Variants of a minibinder against the ATP-dependent Clp protease proteolytic subunit

The target is the ATP-dependent Clp protease proteolytic subunit from Enterobacterales.

Target sequence: MRRKLIILSSALGLAMALPATADVSSVRKIGLKNNNIETAKILYVGDITAKGSTELISSIDEINANYPNLKKLYLYINSYGGSMENGYMAYEAIKSAPVPITTVNIAMVASAASLLYCAGAERYATPSAHFILHPAAASNIQKDYLKPNEIARLQQDVKNSNAFFRYVYQQCTRYSADEIDNMLSREDGRQYIDTPTALDKRLATGQAAGMVNADVSYYILSKDN

Starting binder sequence: MIRIPFRVNGHDWILTIFRETKHPDHYTFVVRLTREDGRADDYDVRVERRGAALEIARALAAI

The two are predicted to dock like this:
Amino acid sequence: MRRKLIILSSALGLAMALPATADVSSVRKIGLKNNNIETAKILYVGDITAKGSTELISSIDEINANYPNLKKLYLYINSYGGSMENGYMAYEAIKSAPVPITTVNIAMVASAASLLYCAGAERYATPSAHFILHPAAASNIQKDYLKPNEIARLQQDVKNSNAFFRYVYQQCTRYSADEIDNMLSREDGRQYIDTPTALDKRLATGQAAGMVNADVSYYILSKDN
Amino acid sequence: MIRIPFRVNGHDWILTIFRETKHPDHYTFVVRLTREDGRADDYDVRVERRGAALEIARALAAI
Repeated sequence: MRRKLIILSSALGLAMALPATADVSSVRKIGLKNNNIETAKILYVGDITAKGSTELISSIDEINANYPNLKKLYLYINSYGGSMENGYMAYEAIKSAPVPITTVNIAMVASAASLLYCAGAERYATPSAHFILHPAAASNIQKDYLKPNEIARLQQDVKNSNAFFRYVYQQCTRYSADEIDNMLSREDGRQYIDTPTALDKRLATGQAAGMVNADVSYYILSKDN
Repeated sequence: MIRIPFRVNGHDWILTIFRETKHPDHYTFVVRLTREDGRADDYDVRVERRGAALEIARALAAI
């Protein structure tokens, strides 16, 4: 059963508004030599998952392998978050990409998705974009009882995730250490951020009008966790 | 060669599929998108599932 592919229709509304475009994974205009391709884009819509993050990494690798004169790589993000571990992996891959990646909040960047966004060399947001920065949560465990080691594991997972959020937000924003600690210590400390505030806090480094035209486009629809 | 007329945002288009190639985990298509005024562009498209012709057409028309 799909968890919250509510975003599928909304996210594709910005690019296509069509759930069936989830089947199209890339498009390249014929008649351009690989050496003349200077701009590529990736659209990531949906949860941060092992599959989605792996597809993102393989798309980055394929683009860099095929287009030696690439100048611009845009990563458009619409996601409420998901797996923290796969978020860590995606963060490292984006940050270490051979061509600097501009990440763009096209609608929503929340939770683990903020890791992907913050990994961008430049970070844009559209005028109507929103961010949600909040503490990590443990997985919902539907058991009658938990053993002591299971409780300790959940606590450690949350602690590790919040430590990584703190590390990233200290570099990615102008929020003070106290403001970041407040965000991450309590659920009611979460921050709902619009584009003007994101620019003020340097979470966003610029504003985007929308998606650019690119000679090569990749589409990642991540439906499952 | 398959020709598929379709309508997006009040405009009539034609998708012409010249080639379909099956790969182990996806399909590729060589297609032409012809606009109402007769202008056309050709594309290489990668698709995860066969039978996505209308989805290809709509994706290209949005470019």

All structures and outcomes described here come from computation, not from experimental measurement.

Round 1 applies Tyr43Val/Arg46Tyr/Glu55Phe to the starting binder. Its Tyr43 rests against target Lys29, and its Glu55 lies near the like-charged target Asp23. Binder Arg46 makes backbone hydrogen bonds with target Ser25 and Ser26 and a salt bridge with target Glu62. The variant ranks worse. It has no reliable placement on the target; removing the salt bridge or the aromatic packing could be responsible, but the mutations cannot be separated.

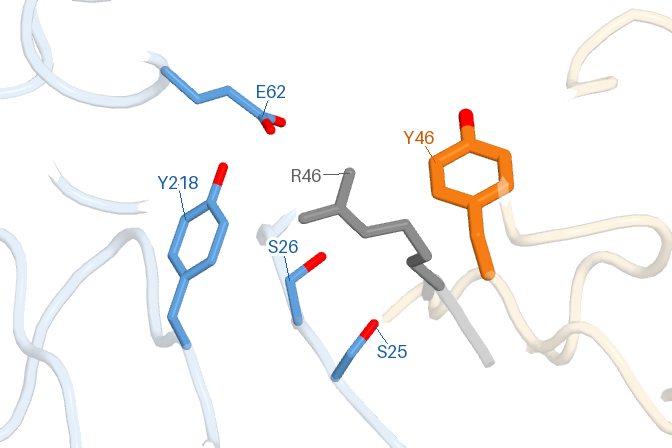
Arg46Tyr overlaid on the earlier pose, with the old side chain gray, the new one orange, and target Ser25, Ser26, Glu62 and Tyr218 blue. The close-ups each come from a single predicted structure, whose polar contacts are dashed; the description keeps to bonds found in a majority of the models.

Round 2, again from the start, tests Arg46Thr/Ile56Trp, replacing the same arginine and a helix residue that only grazes target Val24. The predicted effect is negative. No dependable pose emerges, perhaps because threonine cannot form the salt bridge or because tryptophan needs too much room.

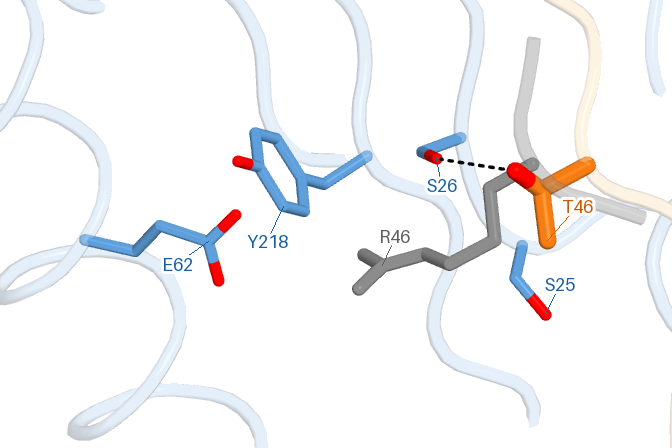
Arg46Thr with target Ser25, Ser26, Glu62 and Tyr218.

Round 3 introduces Val45Gln/Ala59Ile. Val45, on the binder's fourth strand, lightly brushes target Val24, Ser26 and Val27, while Ala59 on its helix meets target Thr21. The pair is expected to hurt. The model cannot place this variant with confidence; either a polar group beside the valines or added bulk on the helix might interfere.

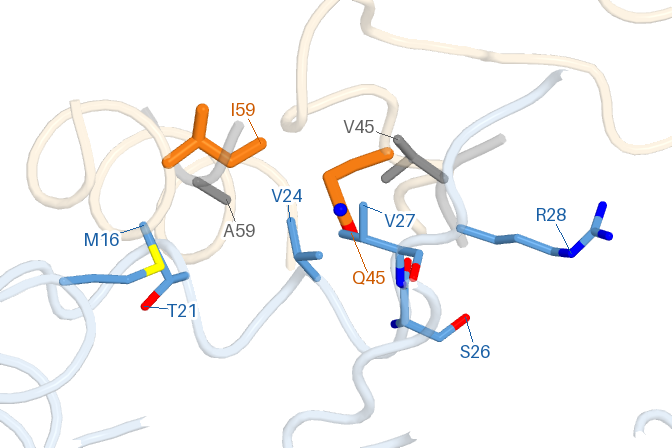
Val45Gln/Ala59Ile overlaid on the earlier pose, with target Thr21, Val24, Ser26 and Val27.

Round 4 makes Ile63Gln at the binder's C-terminus, where isoleucine has only marginal contact with target Val27 and Asn213. The result is a large predicted gain, and the variant becomes the running best. Gln63 hydrogen-bonds to target Lys41 and Tyr219, so its amide probably anchors this end as a hydrocarbon could not. The pose shifts: binder Ile56 settles against target Ser25, and binder Glu48 approaches the like charges of target Asp23 and Glu55. Binder Arg46 and Glu48 lose their backbone bonds to target Ser25 and Asp23, respectively, and binder Val47 leaves that aspartate.

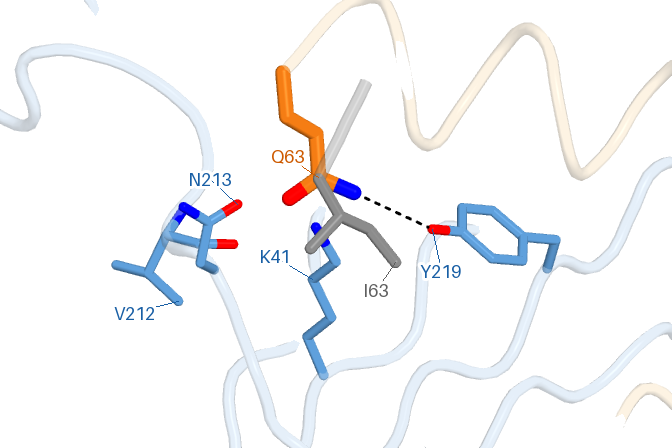
Ile63Gln with target Lys41, Val212, Asn213 and Tyr219, the old binder overlaid on the new pose.

Round 5 tries Val45Ser/Ile56Tyr. In the shifted pose, both original residues touch target Val27, and Ile56 also contacts target Ser25 and Tyr219. By the model, this variant is far less likely to bind. Its placement is uncertain, but serine plausibly weakens the nonpolar packing, while tyrosine may crowd it.

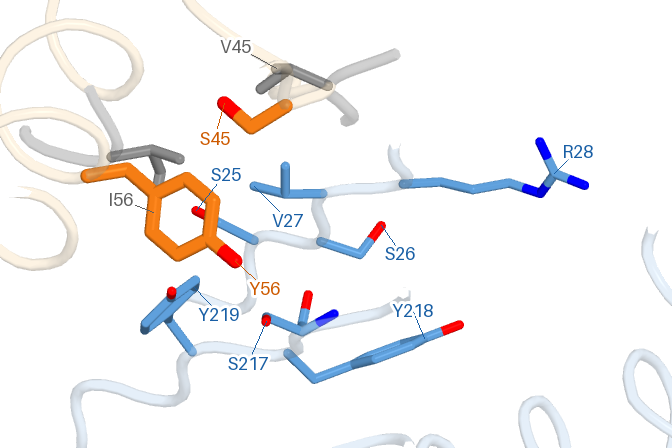
Val45Ser/Ile56Tyr overlaid on the earlier pose, with target Ser25, Val27 and Tyr219.

Round 6 tests Arg46Tyr alone. The arginine now pairs its backbone with target Ser26 and its charge with target Glu62. The mutation brings a predicted loss. Tyrosine keeps the backbone bond, but the salt bridge disappears and the pose moves, suggesting that the positive charge helps hold the binder in place.

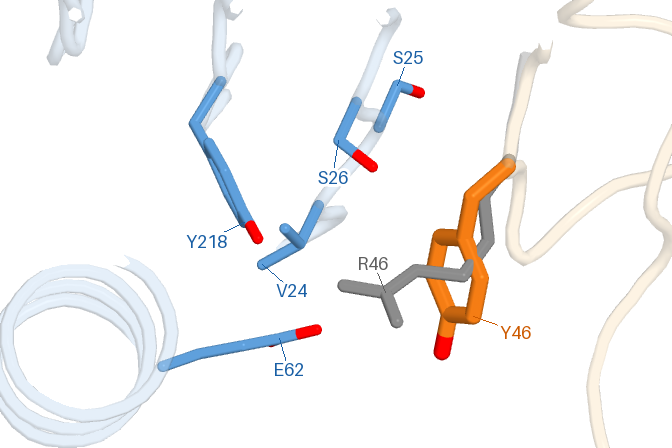
Arg46Tyr with target Val24, Ser25, Ser26, Glu62 and Tyr218.

Round 7 combines Ile17Leu/Ile56Val/Leu60Met. Binder Ile17 has no persistent target contact, Ile56 touches target Ser25, Val27 and Tyr219, and Leu60 leans on target Val27. The ranking is essentially unchanged, and the running best stays. Val56 retains only target Tyr219, whereas Met60 reaches both Val27 and Tyr219, and binder Tyr43 adds target Arg28. Packing gained in one place may offset packing lost in another.

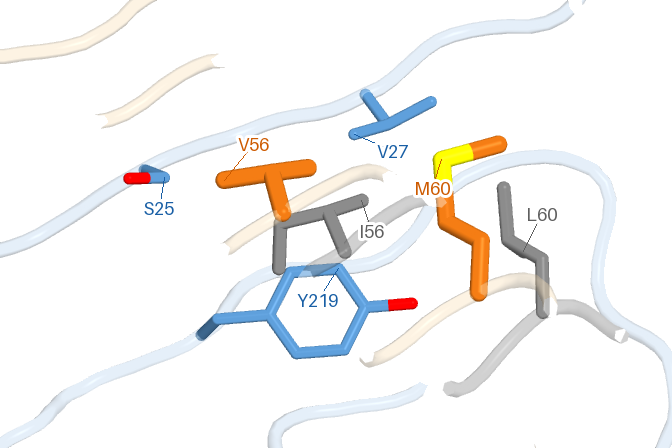
Ile56Val/Leu60Met with target Ser25, Val27 and Tyr219.

Round 8 makes Asp41Glu, lengthening a binder side chain that lies against target Lys29 and forms a salt bridge with it. The predicted effect is neutral, and the mutation is not kept. Glutamate preserves the packing without the salt bridge, which suggests that this charge pair contributes little.

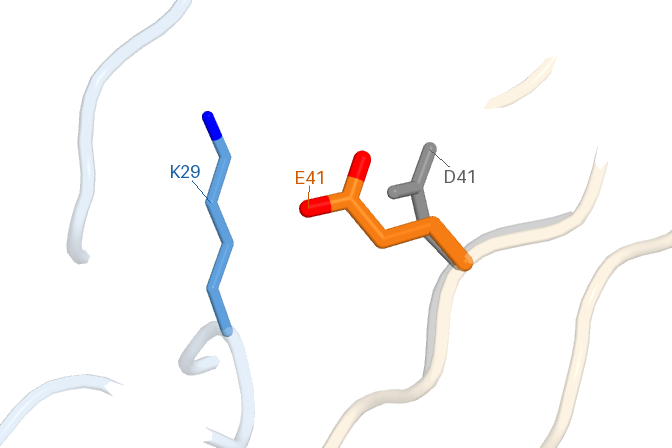
Asp41Glu with target Lys29.

Round 9 examines Ile56Tyr by itself, replacing the isoleucine nestled among target Ser25, Val27 and Tyr219. It ranks far worse. No convincing pose is found, probably because the ring is too large for this space. This mutation alone could therefore account for the loss in round 5, leaving the effect of Val45Ser unresolved.

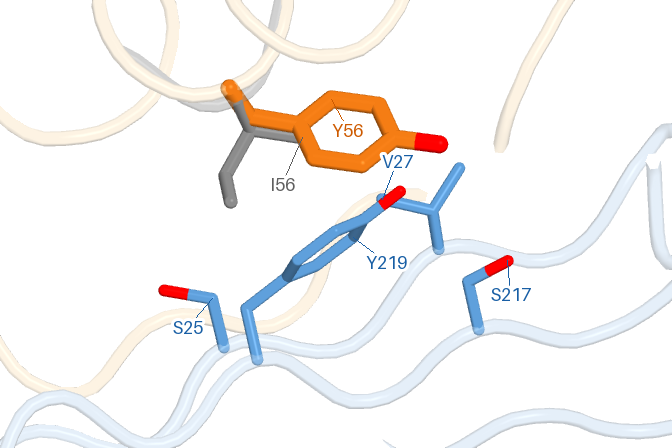
Ile56Tyr overlaid on the earlier pose, with target Ser25, Val27, Ser217 and Tyr219.

Round 10 places Gly51Tyr in the binder's helix, at a position with no lasting target contact. The change is expected to hurt. Tyrosine finds no steady partner either, although binder Glu48 now touches target Asp23. The contacts do not explain the result.

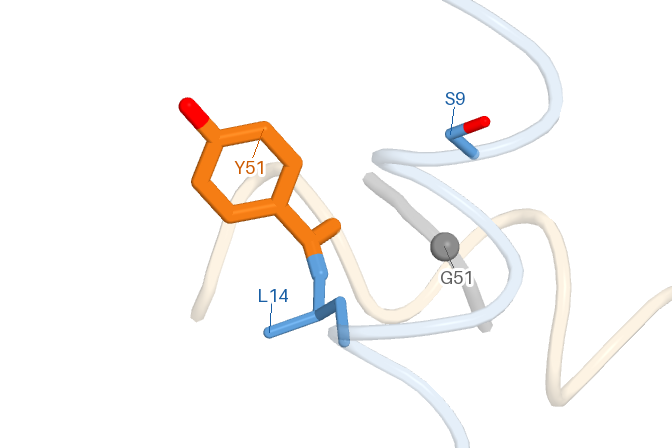
Gly51Tyr with target Ser9 and Leu14.

Round 11 pairs Pro5Glu/Asp41Gln. Pro5, on the binder's first strand, makes no stable target contact, while Asp41 has its salt bridge to target Lys29. The variant ranks better, and both mutations join Gln63 in the running best. Gln41 stays against Lys29 and hydrogen-bonds to the backbone of target Ile30; Glu5 remains without a target partner. Binder Tyr43 and Glu48 gain contact with target Arg28 and Asp23, respectively, while Gln63 loses its bond to target Tyr219. The new backbone contact may help, as may removing proline from a strand, but neither mutation is isolated.

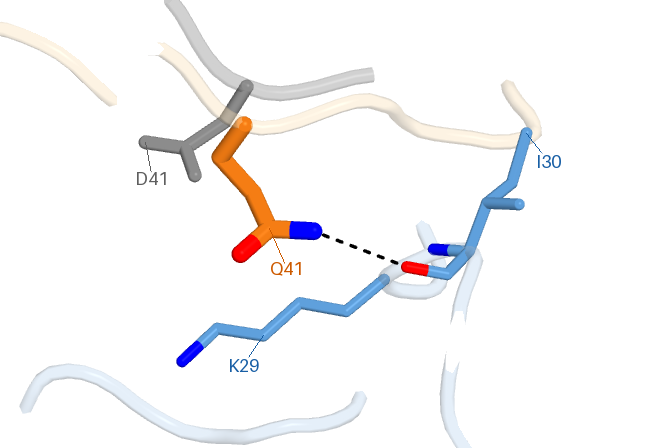
Asp41Gln with target Lys29 and Ile30.

Round 12 alters the binder's helix with Ala53Leu/Ala59Leu/Leu60Val. Ala53 has no regular target contact, Ala59 just reaches target Tyr219, and Leu60 rests on target Val27. The predicted effect is positive, and all three are carried forward. Leu59 now lies against Tyr219, Val60 touches both Val27 and Tyr219, and Leu53 gains no partner. Binder Gln63 recovers its bond to Tyr219 and meets target Met211, while binder Gln41 loses its bond to target Ile30 and Ile56 leaves Val27. Fuller nonpolar packing around the target tyrosine is a likely reason, though the credit belongs to the set.

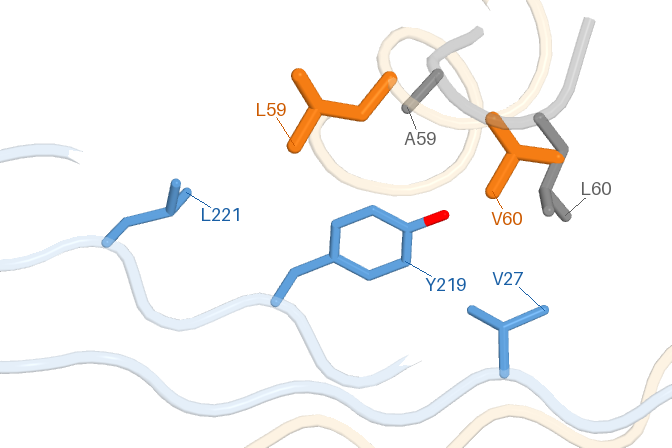
Ala59Leu/Leu60Val with target Val27, Tyr219 and Leu221.

Round 13 alters the binder's fourth strand with Gln41Glu/Asp42Ser/Arg46Glu. Gln41 contacts target Lys29, Asp42 touches and shares a backbone bond with target Ile30, and Arg46 engages target Ser26 and Glu62. The model finds this variant less likely to bind. The packing and backbone bonds survive, but the salt bridge is gone. Reversing the charge near Glu62 is the likeliest cause, consistent with round 6, although the other mutations may contribute.

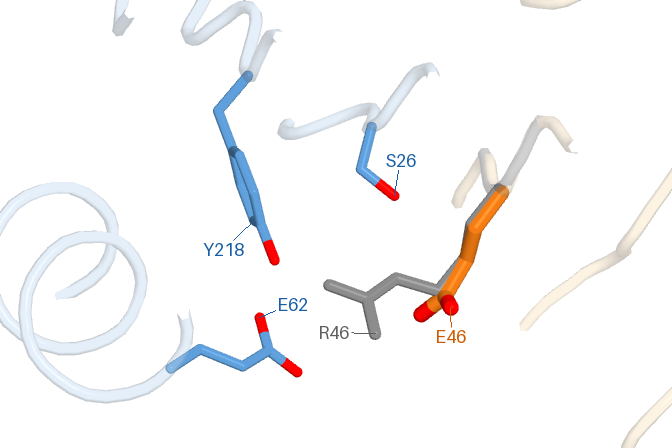
Arg46Glu with target Ser26, Glu62 and Tyr218.

Round 14 tests Tyr43Gly/Ala52Gly/Glu55Leu. Binder Tyr43 spreads across target Val27, Arg28 and Lys29, whereas binder Ala52 and Glu55 have no consistent target contact. A large predicted loss follows. The variant cannot be positioned reliably. Losing the aromatic ring probably matters, and the flexible glycines could also destabilize the strand and helix.

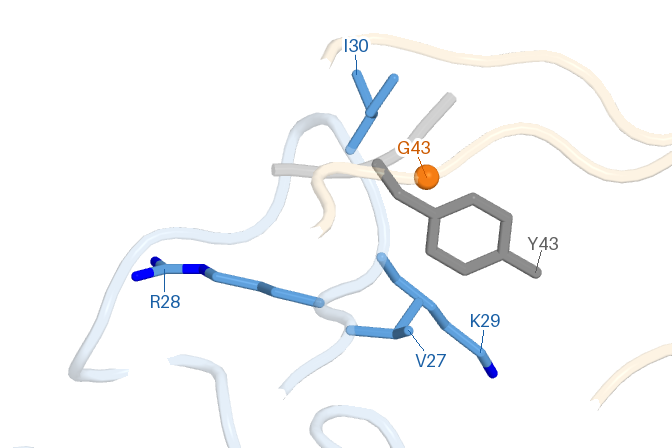
Tyr43Gly with target Val27, Arg28, Lys29 and Ile30.

Round 15 applies Glu5Pro/Ala52Ser/Leu54Ala to binder residues that all lack steady target contacts. It ranks worse than the running best. The replacements make no such contacts either, yet the helix sits differently: Ile56 leaves target Ser25 and Tyr219, and Val60 leaves target Val27. Meanwhile binder Leu59 meets target Ser25, the backbone of binder Ala62 bonds to target Lys41, and binder Gln41 regains its bond to target Ile30. An indirect effect through the binder's fold is plausible.

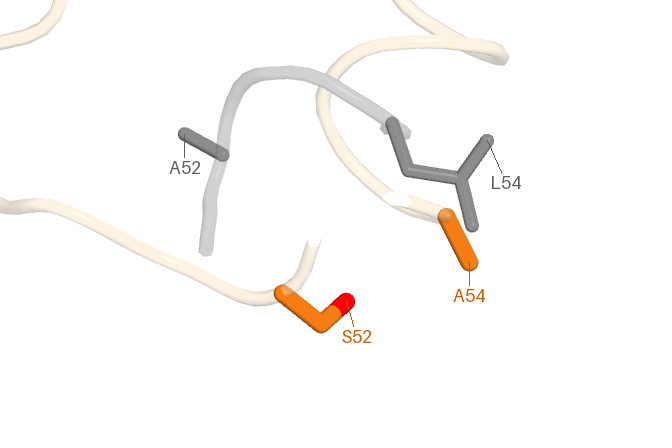
Ala52Ser/Leu54Ala, with the old binder overlaid on the new pose and no target residue close enough to draw.

The best design overall is that of round 12, which carries Pro5Glu/Asp41Gln/Ala53Leu/Ala59Leu/Leu60Val/Ile63Gln. It ranks far better than the start, and its interface is predicted with confidence.

Final binder sequence: MIRIEFRVNGHDWILTIFRETKHPDHYTFVVRLTREDGRAQDYDVRVERRGALLEIARLVAAQ

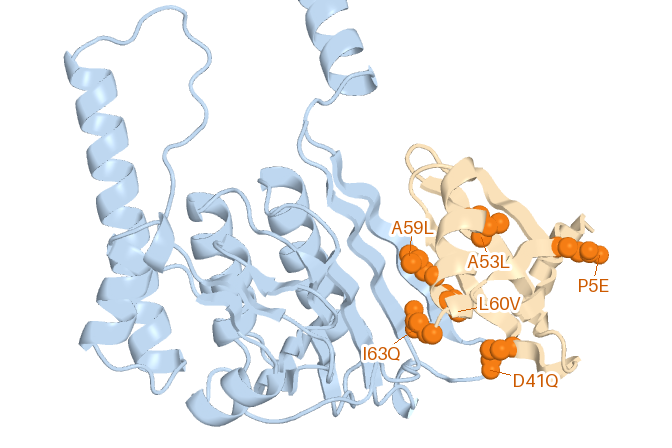
The final complex, with the target pale blue, the binder pale orange and side chains that differ from the start as orange spheres.

Against this target, the predictions favor a binder strand whose positions 42, 44 and 46 pair through the backbone with target Ile30, Arg28 and Ser26. Along that strand they favor arginine at 46 for target Glu62 and, on evidence from combined mutations only, an aromatic residue at 43 and a small nonpolar one at 45 over target Val27. Binder position 41 needs no negative charge beside target Lys29. Binder Arg49 forms a salt bridge with target Asp23, but its contribution is untested.

On the binder's helix, the predictions favor aliphatic side chains at 56, 59 and 60 around target Tyr219 and Val27. Beyond it, they favor a polar amide at 63 that reaches target Lys41 and Tyr219, the clearest predicted gain from a single mutation. They disfavor bulky aromatics at binder position 56, tyrosine at 51 and loss of the positive charge at 46. Less certainly, they also disfavor polar residues at 45, glycine at 43 and proline at 5.